Scientist: The target is an archaeal ArnR1-like winged helix-turn-helix domain-containing protein, possibly just one domain of it: MDREELEGFILSNPKRRQIVNALEEEGTSSLSRIAKKKRIPEKFAKELMSELVDKGVVDKDGEKYSLSDVGEKIVADSHRFESG

The starting antibody Fv, numbered sequentially along each chain, is: VH: EVKLHQSGAELVNPGASVKISCKAPGYTFTSNDVEWVKQRPGHGLEWIGEIIEVAGYTNYNEKFKDKATFTADTSSNTAYMQLSSLTSDDSAVYYCAKNNYAYWGQGTTVTVSS VL: DIELTQSPSSMYASLGERVTITCKASQDIKIFLNWFQQKPGKSPKTLIYHAKKLADGVPSRFSGSGSGQDYSLIISSLEFEDMGIYYCLQYQQDTFTFGGGTKLELK

This is the structural model for those sequences.
């Protein structure tokens, strides 16, 4: 999946945006902390996070999640578009 | 151009249910979110809700939460919307869309007899 | 829910004219707005996504502008095939909403 397609995947759904923005704010976090912070049922948060990991937006290390380099860049660029 | 294929027109009695299908081509989309949209003549477009097929996550417009039910069969690339307890207000064309509305179905006309 | 108010609700314009259709949101929706065109008897077609990005296969005479609460769809030089109804949609929040539509007719 190229960068523009991945950006569209993230930006097209509010729940995916909520998860990636929470990781941007916290750096590294757990699934349960993200689910609680964004008020998403943990089962659904797990599936959404798994999709983000599979597409390379999020890195998983044990029970901790963080944005990948690609994920960080996409989120930072989306903030610039919003400010323009 | 990629098109989604929806099931055919329905003529039904009040109080009945219908199930509309939305089949995607057999290739990978950027997103598996399926959006459902209602259009009554003269009333424009209304968002019914969405399903994120992989996660089974459903998100309904409050107006339609007791009217519509979304399901999906990922093995056949088909999403479904069931409309229940049909009334004349449910007579409309219903659309599905994928990938942030990049792809639309052809629409399914539902006519509820009066 | 976020309300989208489109203006005008209908209009007439001549071939070659620059047309501007507006969509005003009841709160900040950032870049999360799409524009659609619908011709009689057809499915909607996405023209603009993420407020300003031109969808594949859409003529370059179409553009989107705006941010915050105020957005515009611009047709730089109206063509005969541009007749139809135009809608905006916001996907900033979990509940998506459409604008009421703008019917564009040729003089």

Colleague: Every structure here, and every gain, loss or lack of change, is computed rather than measured.

Scientist: With H: and L: marking the heavy and light chains, and target residues unprefixed, could mutating H:tyrosine 57 to lysine and L:isoleucine 31 to threonine weaken the interaction?

Colleague: Yes, it is predicted to weaken greatly. Originally, H:Tyr57 in CDR-H2 rests against Lys15 and Phe44, and L:Ile31 in CDR-L1 against Phe81 and Glu82. The candidate cannot be placed reliably. Both mutations remove nonpolar surface, and the new lysine may repel Lys15. The starting design remains the incumbent.

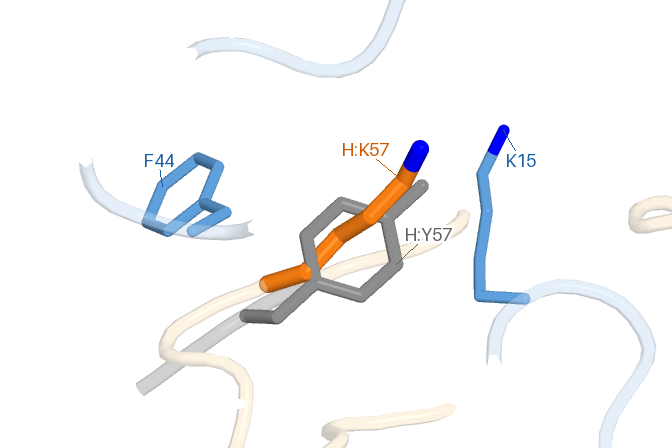
H:tyrosine 57 to lysine, overlaid on the incumbent's pose, with the old side chain gray, the new one orange, and target residues Lys15 and Phe44 blue. Dashes in these pictures mark polar contacts in a single prediction; some don't hold up in repeat predictions, and the text doesn't count them.

Scientist: Help me understand how H:glycine 56 to threonine with L:tyrosine 49 to phenylalanine affects recognition.

Colleague: Predicted recognition suffers. Either residue at H:56 only grazes Phe44. In the framework, L:49 loses its hydroxyl and its faint contact with Glu4, while L:Lys53 switches its salt bridge from Glu7 to Glu4. Contacts from H:Thr30 to Phe9 and H:Ser31 to Arg16 also disappear. Either mutation could be responsible.

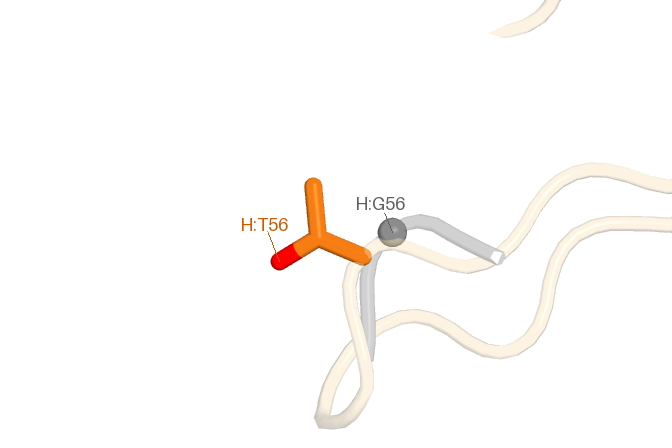
H:glycine 56 to threonine, with no target residue near enough to show.

Scientist: Does H:asparagine 100 to leucine with L:phenylalanine 32 to tryptophan gain or lose affinity against the incumbent?

Colleague: It loses a great deal of predicted affinity. H:100 in CDR-H3 still meets Ser12, and L:32 in CDR-L1 still meets Leu11 and Arg17. H:Ala55 gains Phe44, while H:Ser31 loses its hydrogen bond to Arg16. These modest changes do not explain so large a drop.

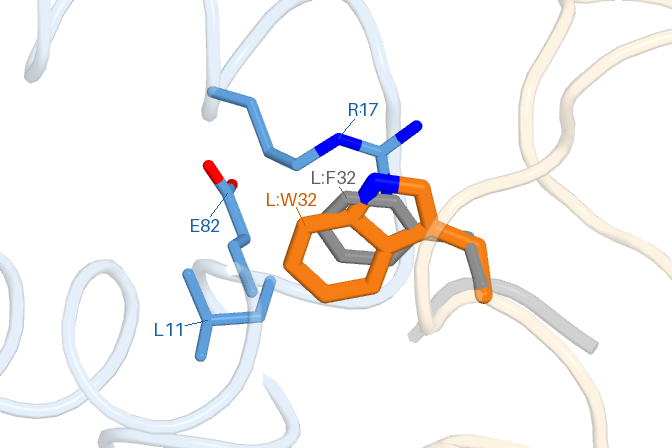
L:phenylalanine 32 to tryptophan, beside Leu11, Arg17 and Glu82.

Scientist: Could H:alanine 55 to tyrosine with L:isoleucine 31 to arginine weaken binding?

Colleague: Yes, modelled binding falls sharply. H:Tyr55 in CDR-H2 keeps alanine's contact with Glu47 and also reaches Glu51. L:Arg31 stays against Phe81 and Glu82, adding a hydrogen bond to the Phe81 backbone. However, H:Thr30 loses Phe9, H:Ser31 loses Arg16 and H:Ile52 loses Leu48. The bulkier side chains may win local contacts at the expense of the overall fit.

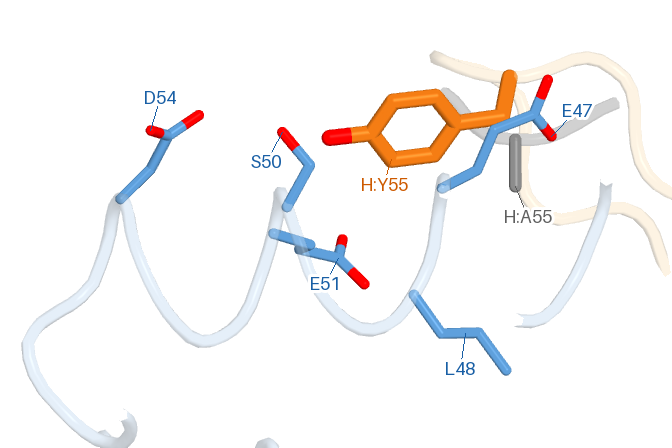
H:alanine 55 to tyrosine, near Glu47, Leu48 and Glu51.

Scientist: I wonder what H:glycine 56 to arginine with L:lysine 53 to serine does to recognition.

Colleague: Recognition is expected to suffer badly, and no dependable pose emerges. Serine cannot replace the salt bridge from L:Lys53 in CDR-L2 to Glu7. Arginine may also crowd the spot where H:Gly56 skims Phe44. Both candidates replacing that glycine fare poorly, though neither changes it alone.

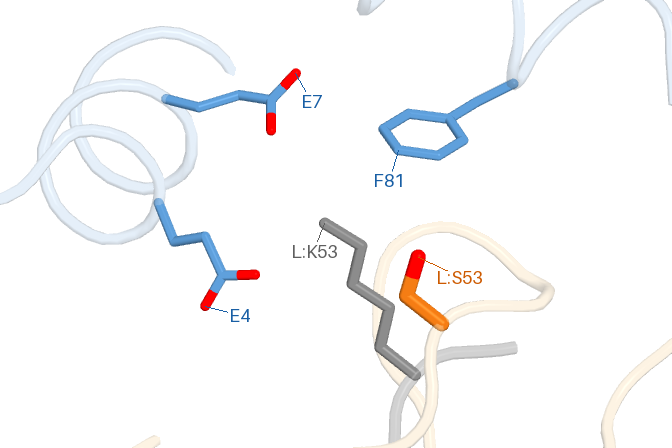
L:lysine 53 to serine, with Glu4, Glu7 and Phe81.

Scientist: Explain whether H:threonine 30 to isoleucine with L:tyrosine 91 to asparagine gains or loses affinity.

Colleague: It loses computed affinity. H:Ile30 in CDR-H1 keeps Glu5 and Phe9 but drops Met1, and the bond from H:Ser31 to Arg16 goes. In CDR-L3, L:Asn91 retains the backbone hydrogen bond to Arg17, but trades tyrosine's packing against Ser12 for a hydrogen bond to that residue's backbone. This may be poor compensation for losing an aromatic ring.

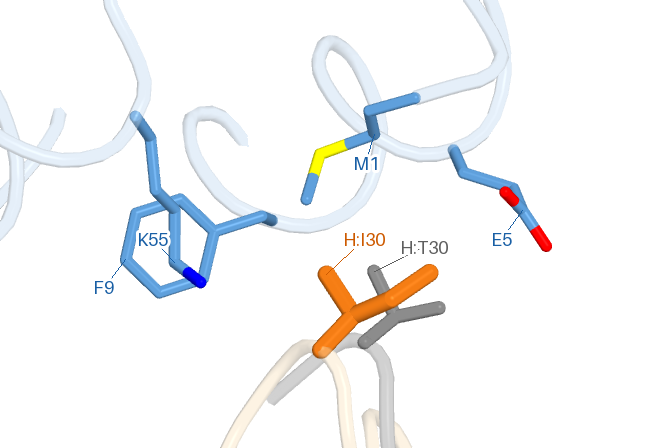
H:threonine 30 to isoleucine, among Met1, Glu5, Phe9 and Lys55.

Scientist: Could H:serine 31 to aspartate with L:glutamine 93 to tyrosine weaken the interaction?

Colleague: Yes, severely, according to the prediction. In the incumbent, H:Ser31 in CDR-H1 hydrogen-bonds to Arg16, while L:Gln93 in CDR-L3 just brushes Pro14 and Arg17. Aspartate might seem a natural partner for Arg16, but nearby Glu51 could repel it. Without a trustworthy pose, that remains a guess.

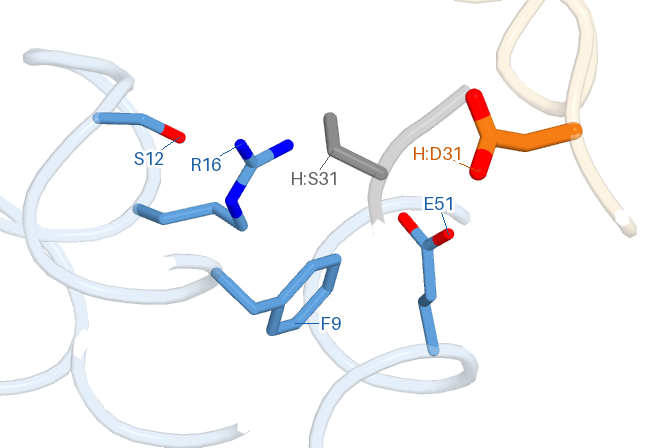
H:serine 31 to aspartate, overlaid on the incumbent's pose near Phe9, Ser12, Arg16 and Glu51.

Scientist: How do H:aspartate 33 to threonine and H:glutamate 50 to aspartate together affect recognition?

Colleague: Modelled recognition suffers greatly, and the candidate's placement is uncertain. H:Asp33 in CDR-H1 and H:Glu50 in CDR-H2 both hydrogen-bond to Asn13, and H:Asp33 also forms a salt bridge with Arg16. Removing one charge and shortening the other side chain probably disrupts this network.

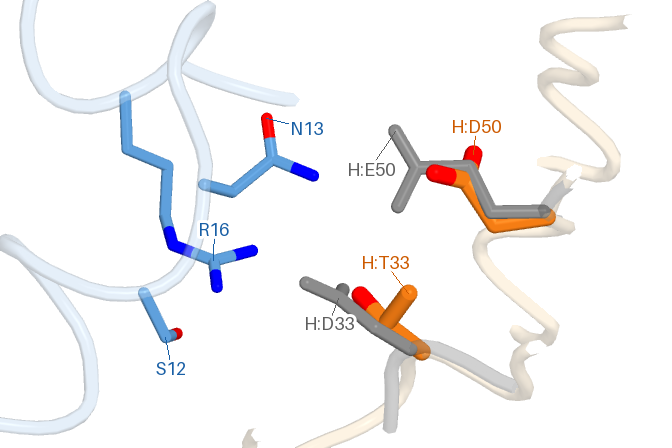
H:aspartate 33 to threonine and H:glutamate 50 to aspartate, overlaid on the incumbent's pose beside Ser12, Asn13 and Arg16.

Scientist: Does H:aspartate 33 to glutamate alone gain or lose affinity?

Colleague: It loses predicted affinity. Glutamate preserves the interactions with Asn13 and Arg16, but its neighbours rearrange. H:Thr30 loses Glu5 and Phe9, H:Ser31 exchanges its Arg16 bond for contact with Phe9, and H:Asn32 gains a hydrogen bond to Glu51. The extra methylene may displace the loop, so length seems to matter even when charge is kept.

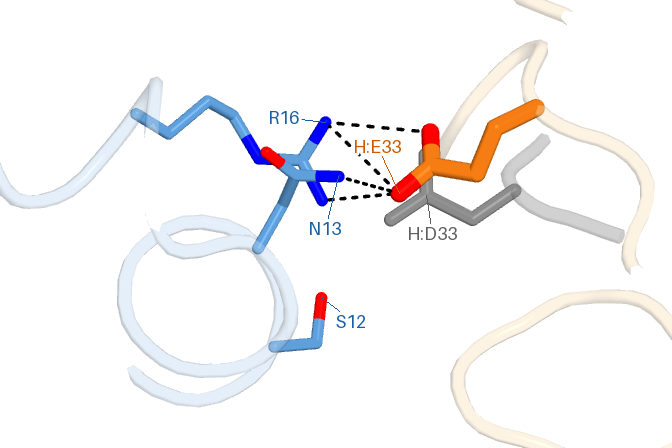
H:aspartate 33 to glutamate, with Ser12, Asn13 and Arg16.

Scientist: Could L:phenylalanine 32 to arginine with L:tyrosine 91 to serine weaken binding?

Colleague: Yes, much weaker binding is expected, with no convincing pose. L:Phe32 lies against Leu11 and Arg17, while L:Tyr91 covers Ser12 and makes a backbone hydrogen bond to Arg17. Removing both rings probably hollows out this patch, and the new arginine may repel Arg17.

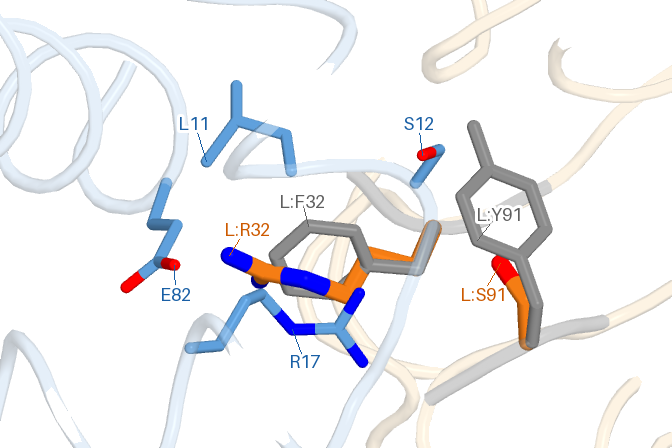
L:phenylalanine 32 to arginine and L:tyrosine 91 to serine, overlaid on the incumbent's pose near Leu11, Ser12, Arg17 and Glu82.

Scientist: Help me understand the effect of H:asparagine 99 to aspartate with L:phenylalanine 96 to arginine on recognition.

Colleague: Predicted recognition improves, and this candidate becomes the incumbent. H:99 in CDR-H3 has no lasting target contact before or after, and L:96 in CDR-L3 sits against Pro14 either way. Elsewhere, H:Ser31 gains Phe9, while H:Ile52 and H:Ala55 gain Phe44. The benefit may therefore be indirect, and neither mutation can take sole credit. H:Ser31 again loses its Arg16 bond, which now looks dispensable.

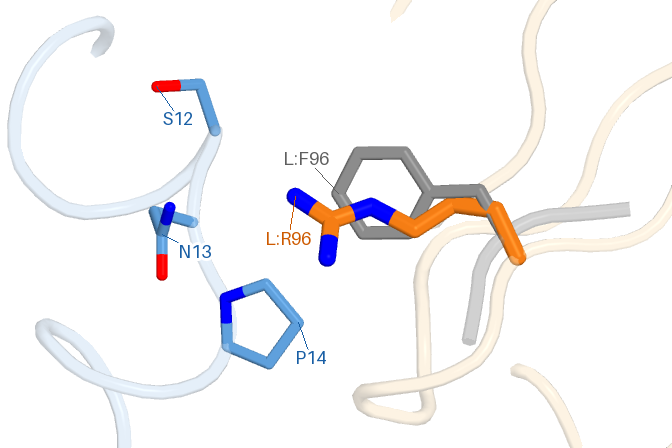
L:phenylalanine 96 to arginine, beside Ser12, Asn13 and Pro14.

Scientist: Against that incumbent, does H:isoleucine 52 to valine with L:aspartate 94 to serine gain or lose affinity?

Colleague: It loses modelled affinity, so neither mutation stays. H:Ile52 in CDR-H2 presses against Phe44, whereas the smaller valine only skims Asn13, Arg16, Leu48 and Glu51. H:Ala55 loses Phe44 too. In CDR-L3, L:Asp94 lies against Lys15, forms a salt bridge with it and hydrogen-bonds to Gln18, but serine offers just a hydrogen bond to Lys15. Both losses plausibly contribute.

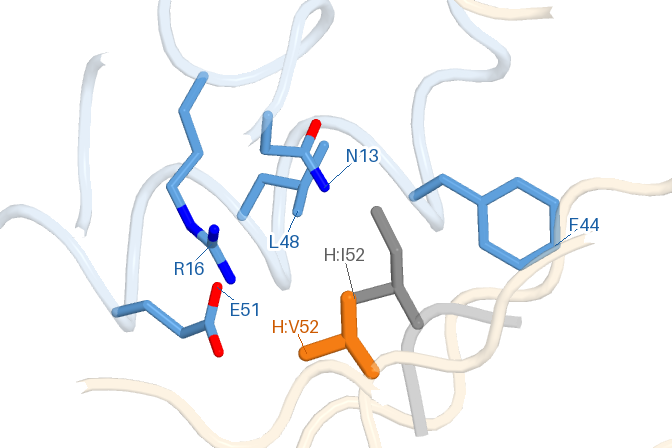
H:isoleucine 52 to valine, among Asn13, Arg16, Phe44, Leu48 and Glu51.

Scientist: Could H:threonine 30 to isoleucine on its own weaken the interaction?

Colleague: Unlikely; it is predicted to strengthen it, and the mutation is kept. Here threonine contacts only Phe9, while isoleucine also reaches Glu5. Its larger nonpolar surface may suit this helix face, although H:Ile52 and H:Ala55 lose Phe44 and L:Asp94 loses its packing against Lys15. This points to L:Asn91 as the liability in the earlier pairing, though the background has since changed.

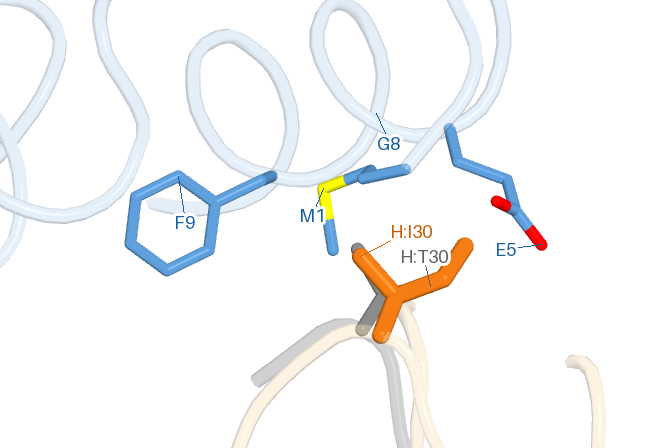
H:threonine 30 to isoleucine, beside Met1, Glu5, Gly8 and Phe9.

Scientist: I wonder how H:tyrosine 57 to leucine affects recognition.

Colleague: Computed recognition suffers greatly, so the incumbent stands. Tyrosine lies against Lys15 and Phe44, whereas the leucine candidate has no reliable placement. Together with the earlier lysine candidate, this suggests that the site favors a broad aromatic side chain and that hydrophobicity alone is insufficient.

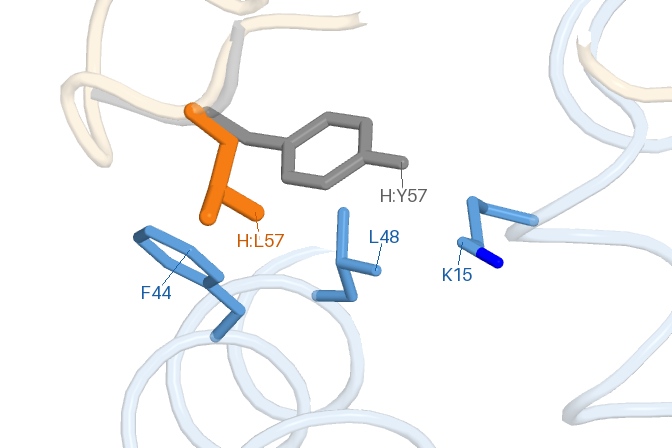
H:tyrosine 57 to leucine, overlaid on the incumbent's pose near Lys15, Phe44 and Leu48.

Scientist: Explain whether L:glutamine 92 to glutamate with L:glutamine 93 to tyrosine gains or loses affinity.

Colleague: It gains predicted affinity, and both CDR-L3 mutations are kept. L:Glu92 preserves the backbone hydrogen bond to Arg17 and adds a salt bridge with it. L:Tyr93, like glutamine, only brushes Pro14. The new charge pair is the likelier cause, though it is not isolated. Since L:Tyr93 is tolerated here, suspicion for its earlier candidate shifts toward H:Asp31.

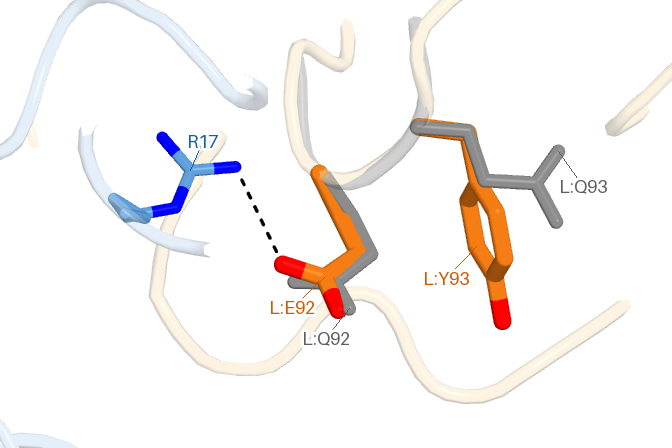
L:glutamine 92 to glutamate and L:glutamine 93 to tyrosine, beside Arg17.

Scientist: Which design is best overall?

Colleague: This one, carrying H:Ile30, H:Asp99, L:Glu92, L:Tyr93 and L:Arg96. It is predicted to be far better than the start, with a confidently modelled interface: VH: EVKLHQSGAELVNPGASVKISCKAPGYTFISNDVEWVKQRPGHGLEWIGEIIEVAGYTNYNEKFKDKATFTADTSSNTAYMQLSSLTSDDSAVYYCAKDNYAYWGQGTTVTVSS VL: DIELTQSPSSMYASLGERVTITCKASQDIKIFLNWFQQKPGKSPKTLIYHAKKLADGVPSRFSGSGSGQDYSLIISSLEFEDMGIYYCLQYEYDTRTFGGGTKLELK

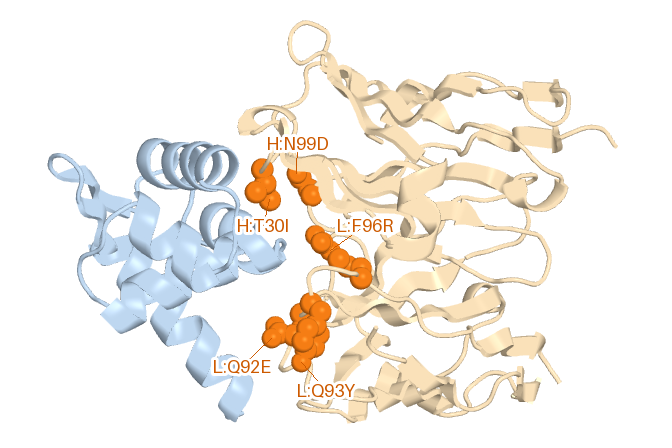
The whole final complex, with the target pale blue, the binder pale orange and the mutated side chains as orange spheres.

Scientist: What does this target want from a binder?

Colleague: The predictions favor acidic side chains around the target's basic stretch: H:Asp33 at Arg16, L:Asp94 at Lys15 and L:Glu92 at Arg17, with H:Asp33 and H:Glu50 holding Asn13. L:Lys53 supplies the opposite charge for Glu7.

They also favor aromatic packing, most clearly H:Tyr57 against Lys15 and Phe44, and probably L:Phe32 and L:Tyr91 around Leu11, Ser12 and Arg17. Isoleucine suits H:30 against Glu5 and Phe9. H:Asp99 and L:Arg96 are supported only as a pair.

They argue against replacing those three rings or lengthening H:Asp33. Less certainly, because the mutations come in pairs, they discourage removing salt bridges, adding bulk at H:55 or H:56, replacing L:Ile31 and putting an acid at H:31.